A lone phenylalanine sits among the helices that form this binding site, with a glutamate and an aspartate about one turn away. The target is an Hpt domain-containing protein from a Planctomycetaceae bacterium, and the binder is a nanobody. Nothing here has been made or assayed, so every structure and outcome is a prediction.

Target sequence: MSHERPSITPSMESSSRIINRQAALTRLGGSEQLFNDMVGFFREDAPQLSEAARQAVTDQDDAETRRTAHSLKGLAANIEASEVVRLAQQLEDLGRTGQLDEAPAVLHALNRAVADVMTACERSE

Starting nanobody: EVQLVESGGGLVQAGGSLRLSCAASGSIGVSEFMRWYRQAPGKQRELVASIYDDGLAIYVDSVKGRFTISRDNAENTLYLQMNSLKPEDTAVYYCWDLRNFGGVKSYWGQGTQVTVSS

Modelled complex:
Amino acid sequence: MSHERPSITPSMESSSRIINRQAALTRLGGSEQLFNDMVGFFREDAPQLSEAARQAVTDQDDAETRRTAHSLKGLAANIEASEVVRLAQQLEDLGRTGQLDEAPAVLHALNRAVADVMTACERSE
Amino acid sequence: EVQLVESGGGLVQAGGSLRLSCAASGSIGVSEFMRWYRQAPGKQRELVASIYDDGLAIYVDSVKGRFTISRDNAENTLYLQMNSLKPEDTAVYYCWDLRNFGGVKSYWGQGTQVTVSS
Repeated sequence: MSHERPSITPSMESSSRIINRQAALTRLGGSEQLFNDMVGFFREDAPQLSEAARQAVTDQDDAETRRTAHSLKGLAANIEASEVVRLAQQLEDLGRTGQLDEAPAVLHALNRAVADVMTACERSE
Repeated sequence: EVQLVESGGGLVQAGGSLRLSCAASGSIGVSEFMRWYRQAPGKQRELVASIYDDGLAIYVDSVKGRFTISRDNAENTLYLQMNSLKPEDTAVYYCWDLRNFGGVKSYWGQGTQVTVSS
């Protein structure tokens, strides 16, 4: 396993690390249709949520940083995109405590995690 | 069980405005986020706007600056204010609601017709 995180088969490990499909299906009552819908919703909304978060950090707006991070976290949780959830939680906490000097590094990592999910959501074939 | 009922559709001249409402009744659980969709004749249903439980709103490019999504949590109602309407906005508009009550389930409204004449 040279380029992917541990825990499952190599090909599923990469997909499972970015989006945990089985956990998401459990959360969604086993509904393949709802899961596919939520993946689509992430693709549709996440870019604007990420940009809103970036603007809030740039503006030093604590409340808006918290709010945009919270929404992105909720959206990611429904598809079990755990790295986005983790980083959005960190950004939400920085907004809650007014520690926005630390926010740019978290935001950068969050944007990369969102991009990874966007790539994973593409139908390549 | 949640029921979603849209209202406020109708016929309007290009450049006009309409306000759509979506009232949720029989509601259980917490609405995580809500959306407006529309479906024009012969086209796939498409997203118009999303609003999250904290009031954050997201729009598709074609309606940004013209439409405003909002929600009234006390009245359990979703709104879509549509200004500067164009013929290409003609569609059946549907509301959609994601509810969490230990499990997550989505609900669709029946739709309301919007027709914009040139």

Numbering is sequential along each chain rather than by an antibody scheme. At the start, the binder's Phe33, Arg35, Tyr37 and Trp96 surround that phenylalanine, target Phe41. Binder Arg35 also forms salt bridges with target Glu44 and Asp45, while Ser50 and Tyr52 of CDR2 hydrogen-bond to Asp45. Each variant is built on, and compared with, the best design so far, the incumbent.

We begin in CDR2 with Asp54Ser, for which the predicted effect is an increase in binding. Like the aspartate, the serine packs against target Arg67, hydrogen-bonds to it through the backbone, and bonds to target Ser71. Elsewhere, binder Tyr37 leaves target Phe41. The contacts do not explain the gain, though a neutral side chain may be cheaper to bury. This variant becomes the incumbent.

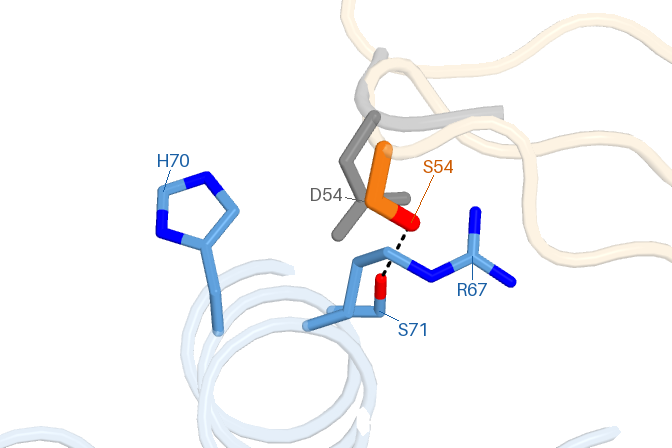
Asp54Ser beside target Arg67, His70 and Ser71, with the old side chain gray, the new one orange and target residues blue. Each close-up shows one of several predicted models, with close polar atoms joined by dashes; only those that persist from model to model count as bonds in the text.

At first look, Ile58Leu, also in CDR2, seems to leave predicted binding where it is. Leucine keeps the packing against target Gln48 and Leu49 and adds Asp45. The two isomers apparently serve this patch equally well, and the incumbent stays.

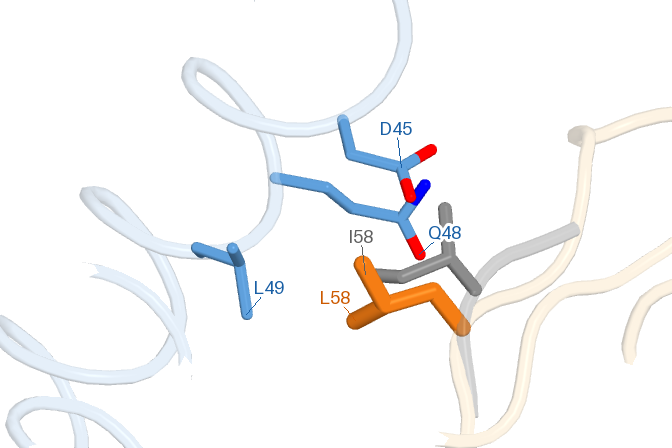
Ile58Leu with target Asp45, Gln48 and Leu49.

Together, Leu56Val in CDR2 and Gly103Phe in CDR3 are predicted to enhance affinity. The shorter valine keeps target Thr68 and trades Leu49 for Arg67, while binder Ser54 loses its backbone bond to Arg67. The glycine only grazes target Arg27, and the phenylalanine only grazes Arg27 and Gly29. We cannot divide the credit, and both changes are carried forward.

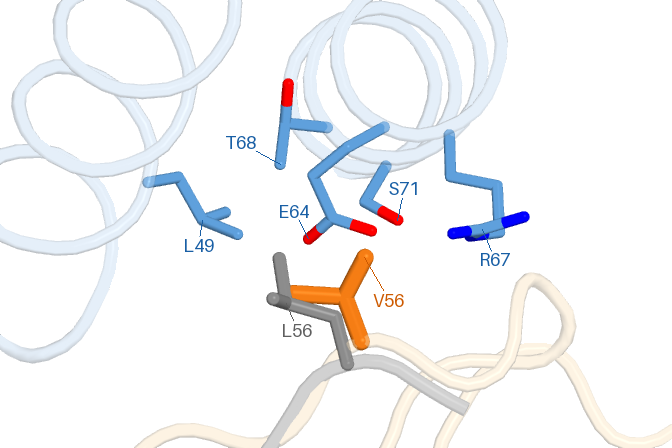
Leu56Val among target Leu49, Arg67 and Thr68.

For Glu32Gln in CDR1, the computed difference in binding is negligible. Acid and amide both hydrogen-bond to target Asn78, which suggests that this contact needs no charge. The change is not kept.

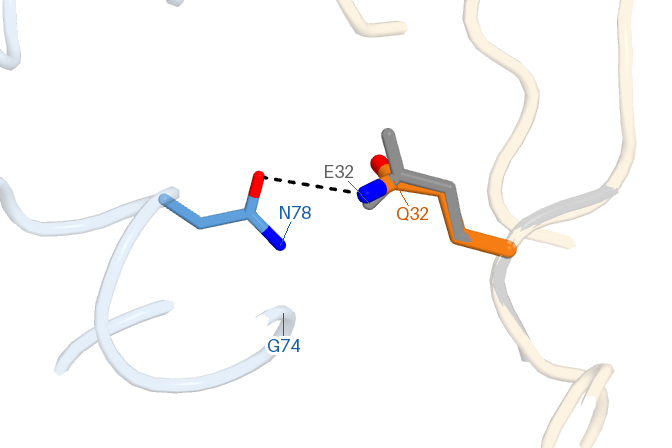
Glu32Gln near target Gly74 and Asn78.

Asp53Gly in CDR2 looks neutral for modelled binding. The aspartate merely brushes target His70, and glycine makes no lasting contact, so there is probably little to lose here. Binder Phe33 also comes away from target Met38. The incumbent stands.

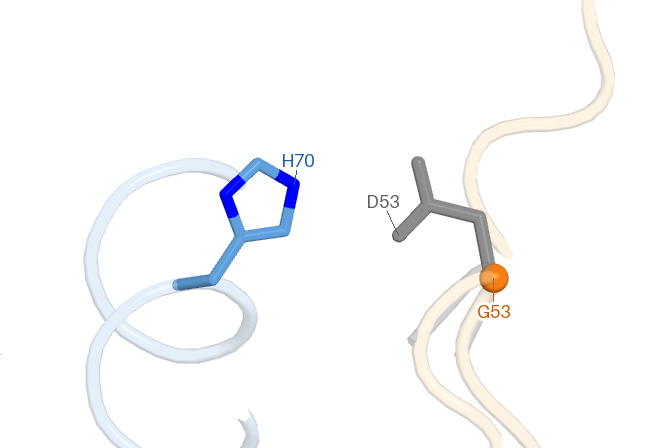
Asp53Gly near target His70.

The CDR2 substitutions Tyr52Trp and Val56Tyr are predicted to reduce affinity greatly. Tryptophan retains packing on target Asp45, Leu49 and Ser71 and adds Leu75, but loses the hydrogen bond to Asp45. Tyr56 spreads beyond target Arg67 and Thr68 to Leu49 and Glu64. Binder Asp53 and Leu98 gain contacts, while Glu32, Phe33 and Leu47 lose some. The missing bond or the added bulk could be responsible, and the pair is dropped.

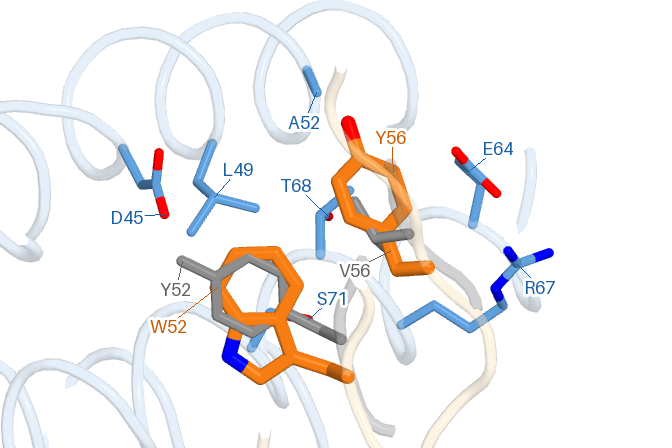
Tyr52Trp and Val56Tyr with target Asp45, Leu49, Glu64, Arg67, Thr68 and Ser71.

For Ser50Trp in CDR2 with Leu98Lys in CDR3, the forecast is a large decrease in binding. The originals hydrogen-bond to target Asp45 and pack on target Met38, respectively, whereas the variant cannot be placed reliably on the target. A large ring may not fit the serine's space, and a charge may sit poorly against methionine. Neither change is kept.

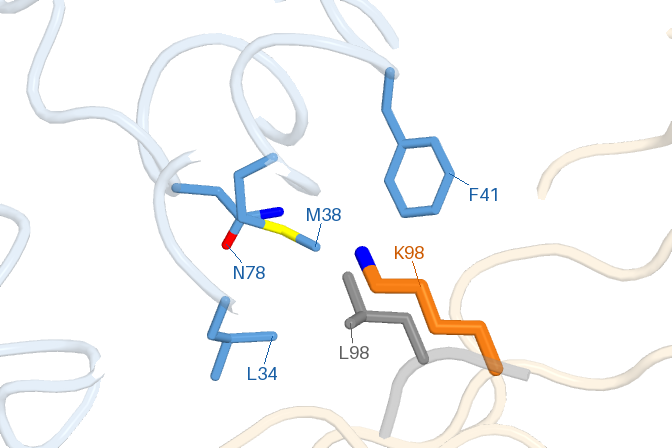
Leu98Lys with target Leu34, Met38 and Phe41.

Arg35His in CDR1 with Asp53Lys in CDR2 appears to hurt predicted binding badly. The nanobody adopts a different pose, in which His35 hydrogen-bonds to target Asn78 and Lys53 skims Asp45 instead of His70. Arginine's packing on target Phe41 and both its salt bridges are gone. Histidine, shorter and mostly uncharged, is plausibly a poor stand-in, although the lysine may contribute. We keep the incumbent.

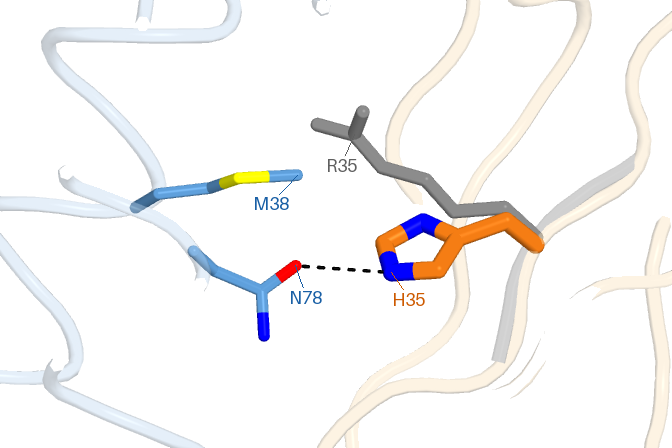
Arg35His with target Met38 and Asn78, the old binder laid onto the new pose.

Combining Arg35Leu in CDR1 with Tyr52Phe in CDR2 sharply reduces expected affinity. No dependable pose emerges. Leucine cannot form salt bridges with target Glu44 and Asp45, and phenylalanine lacks the hydroxyl that bonds to Asp45. Stripping two polar partners from one carboxylate is a likely cause, and the variant is set aside.

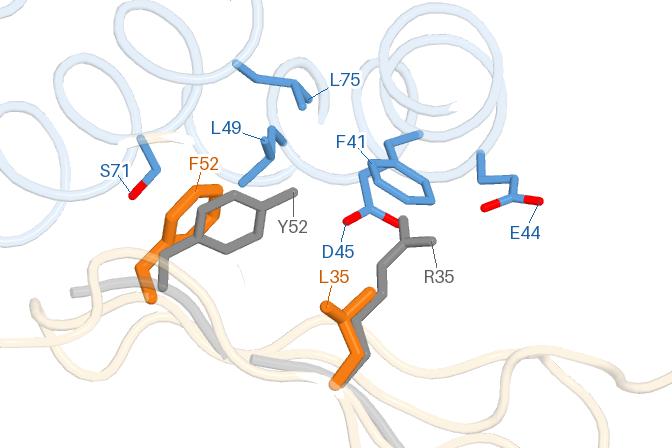
Arg35Leu and Tyr52Phe, laid onto the earlier pose, with target Phe41, Glu44, Asp45 and Leu49.

For Tyr52Asn alone, predicted binding shows a large drop. Asparagine packs only on target Ser71, giving up Leu49 and both the packing and the bond to Asp45. Binder Ser54 loses its bond to Ser71, Asp53 gains one to His70, and Phe33 shifts from Met38 to Gly74. Polarity evidently is not enough without the tyrosine's reach and ring. Tyr52 stays.

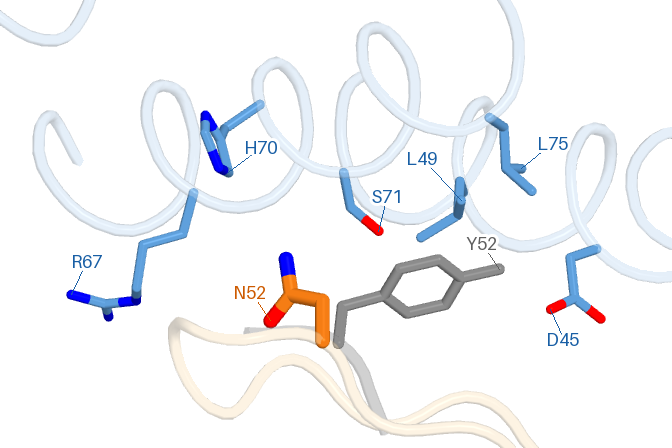
Tyr52Asn with target Asp45, Leu49 and Ser71.

Ile58Leu, now paired with Lys105Arg in CDR3, seems to make no difference to computed binding. Leucine again adds target Asp45 to Gln48 and Leu49. Lysine's faint touch on target Leu34 gives way to no consistent contact, and binder Phe33 leaves Met38. Position 105 looks peripheral, and the incumbent remains.

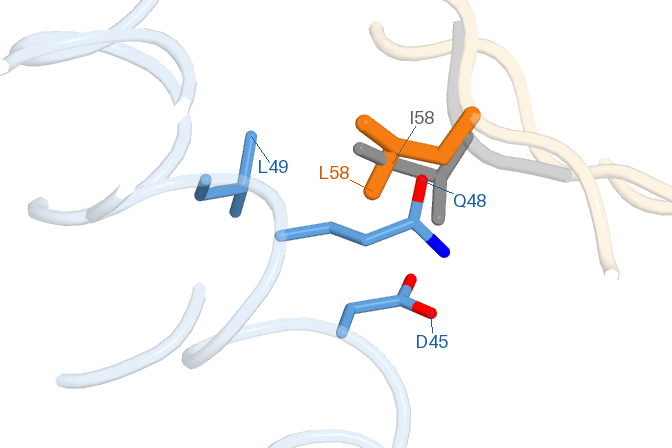
Ile58Leu with target Asp45, Gln48 and Leu49.

The CDR2 pair Tyr52Ile and Asp53Phe is predicted to lower affinity severely. The model finds no trustworthy pose. Isoleucine has neither the ring that lies against target Leu49 and Ser71 nor a hydroxyl for Asp45. That fits the other replacements of Tyr52, though the phenylalanine may add to the loss. Both are discarded.

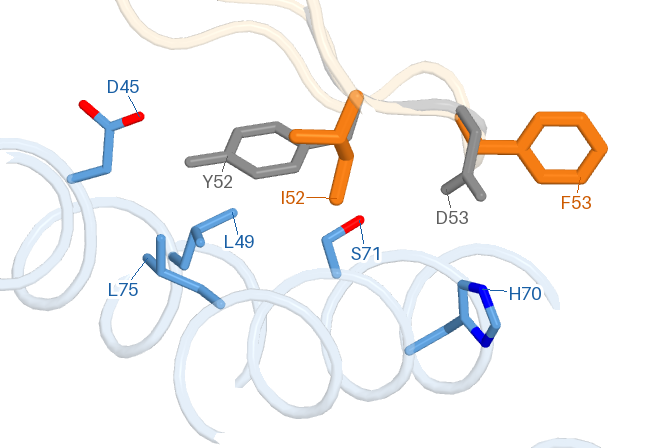
Tyr52Ile and Asp53Phe, laid onto the earlier pose, with target Asp45, Leu49, His70 and Ser71.

For Asp53Gln with Ile58Pro, both in CDR2, the modelled result is a decrease in binding. Glutamine brushes target His70 just as aspartate does. Proline keeps target Gln48 and gains Asp45 but loses Leu49, while binder Tyr52 picks up Leu75. Lost hydrophobic packing or a constrained backbone could explain the decline, but proline is not tested alone. The incumbent holds.

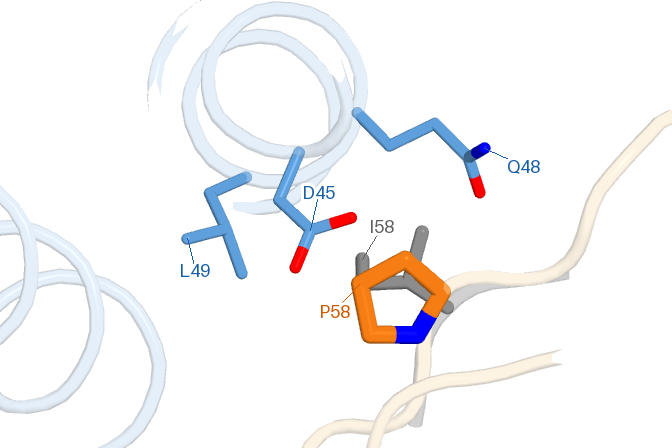
Ile58Pro with target Asp45, Gln48 and Leu49.

Ser50Asp seems to damage predicted binding heavily. The serine's hydrogen bond to target Asp45 is replaced by no reliable pose at all. Two neighboring carboxylates would repel, and with the tryptophan variant this suggests that the position needs a small, neutral donor. Ser50 stays.

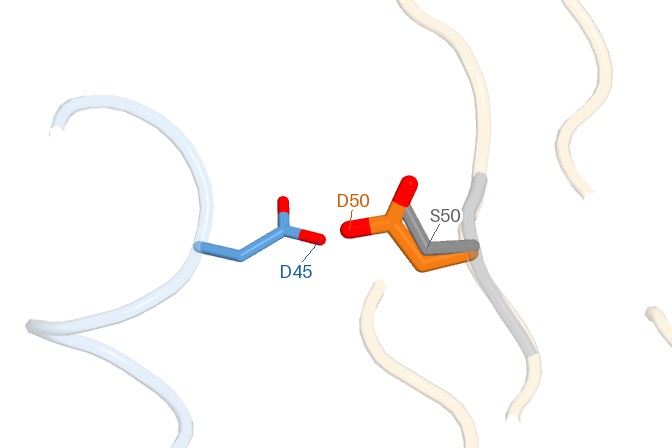
Ser50Asp, laid onto the earlier pose, beside target Asp45.

The combination of Ile58Leu and Ser106Ile, the latter in CDR3, enhances predicted affinity. Leu58 packs as in its earlier appearances. Where serine scarcely reaches target Leu34, isoleucine packs on both Leu34 and Phe41. Binder Leu98 also gains Phe41, while Phe33 leaves Met38. Since Ile58Leu is neutral alone in an earlier background, the gain probably comes from Ile106 covering this hydrophobic patch. Both changes enter the incumbent.

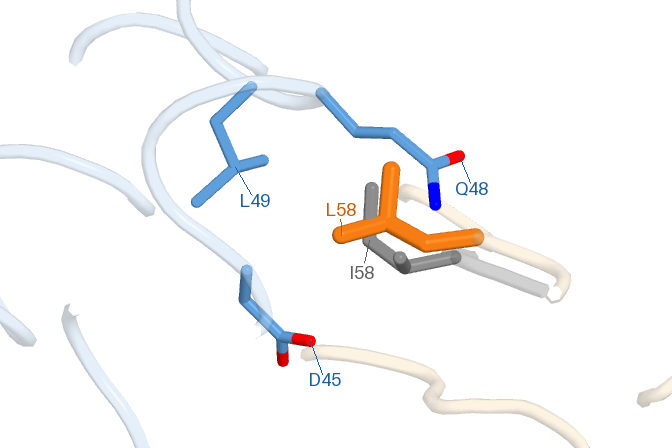
Ile58Leu with target Asp45, Gln48 and Leu49.

For Glu32Ile with Phe33Leu in CDR1, computed binding goes down. Isoleucine cannot hydrogen-bond to target Asn78 and finds no stable contact. Leucine gives up the ring's packing on target Phe41 and Leu75 and only skims Asp45. In CDR3, Leu98 loses target Phe41 and Val104 loses Leu28, though Ile106 gains Asp37. Either change may be responsible, and neither is kept.

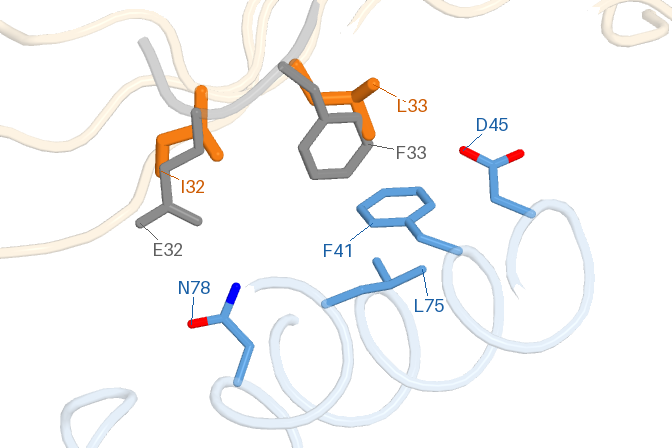
Glu32Ile and Phe33Leu with target Phe41, Asp45, Leu75 and Asn78.

Ser54Tyr with Tyr59Thr, both in CDR2, appears neutral for predicted binding. Tyr54 loses the bond to target Ser71 but packs on Arg66 and His70 as well as Arg67, perhaps an even trade. Thr59 preserves the bond to target Gln48, which comes from the backbone. The incumbent is unchanged.

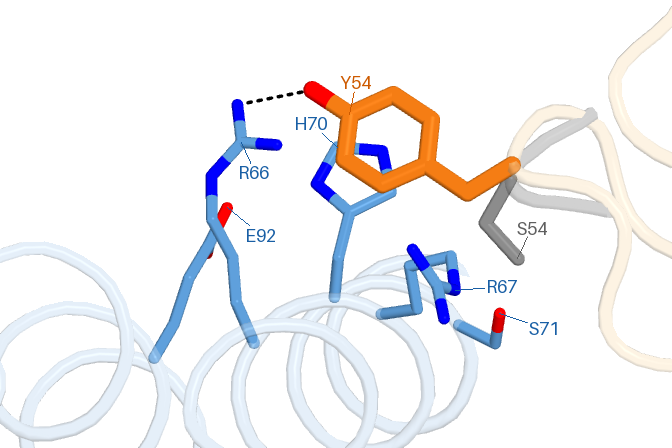
Ser54Tyr with target Arg66, Arg67, His70 and Ser71.

The Asp53Ser substitution is expected to be neutral with respect to affinity. The slight contact with target His70 disappears, as it does with glycine, again suggesting that this side chain contributes little. The change is not adopted.

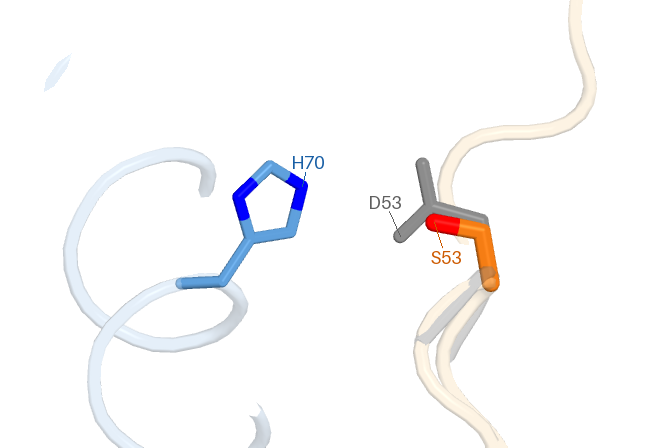
Asp53Ser near target His70.

The best design overall carries Asp54Ser, Leu56Val, Ile58Leu, Gly103Phe and Ser106Ile. It is predicted to bind far better than the start, with a confidently modelled interface.

Final nanobody: EVQLVESGGGLVQAGGSLRLSCAASGSIGVSEFMRWYRQAPGKQRELVASIYDSGVALYVDSVKGRFTISRDNAENTLYLQMNSLKPEDTAVYYCWDLRNFGFVKIYWGQGTQVTVSS

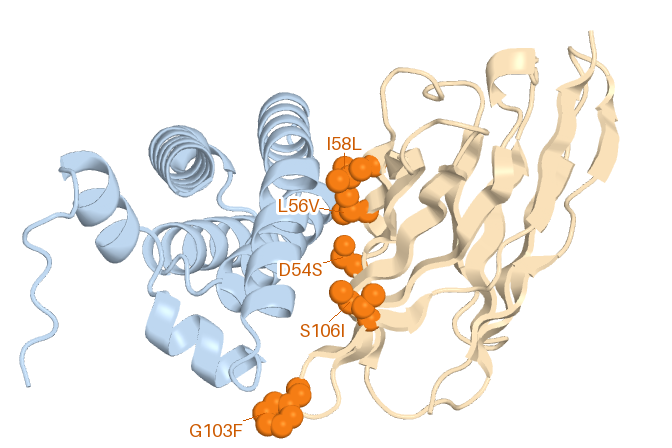
The final complex, with the target pale blue, the binder pale orange and the side chains that differ from the start as orange spheres.

The predictions favor a binder that surrounds target Asp45 with complementary partners: arginine at 35, which also pairs with Glu44, serine at 50, and tyrosine at 52 for both ring and hydroxyl. Positions 50 and 52 are sensitive to single changes, while the evidence for 35 comes from pairs. They also favor hydrophobic cover over target Leu34, Met38 and Phe41, supplied by binder Phe33, Trp96, Leu98, Val104 and Ile106.

Around this core, the models prefer serine to aspartate at binder position 54, and Val56 together with Phe103. They accept leucine or isoleucine at 58 against target Leu49, glutamate or glutamine at 32 facing target Asn78, and small residues at 53. What they disfavor most is an acid at 50, any tested replacement of Arg35 or Tyr52, and the paired changes that add bulk to the center of CDR2.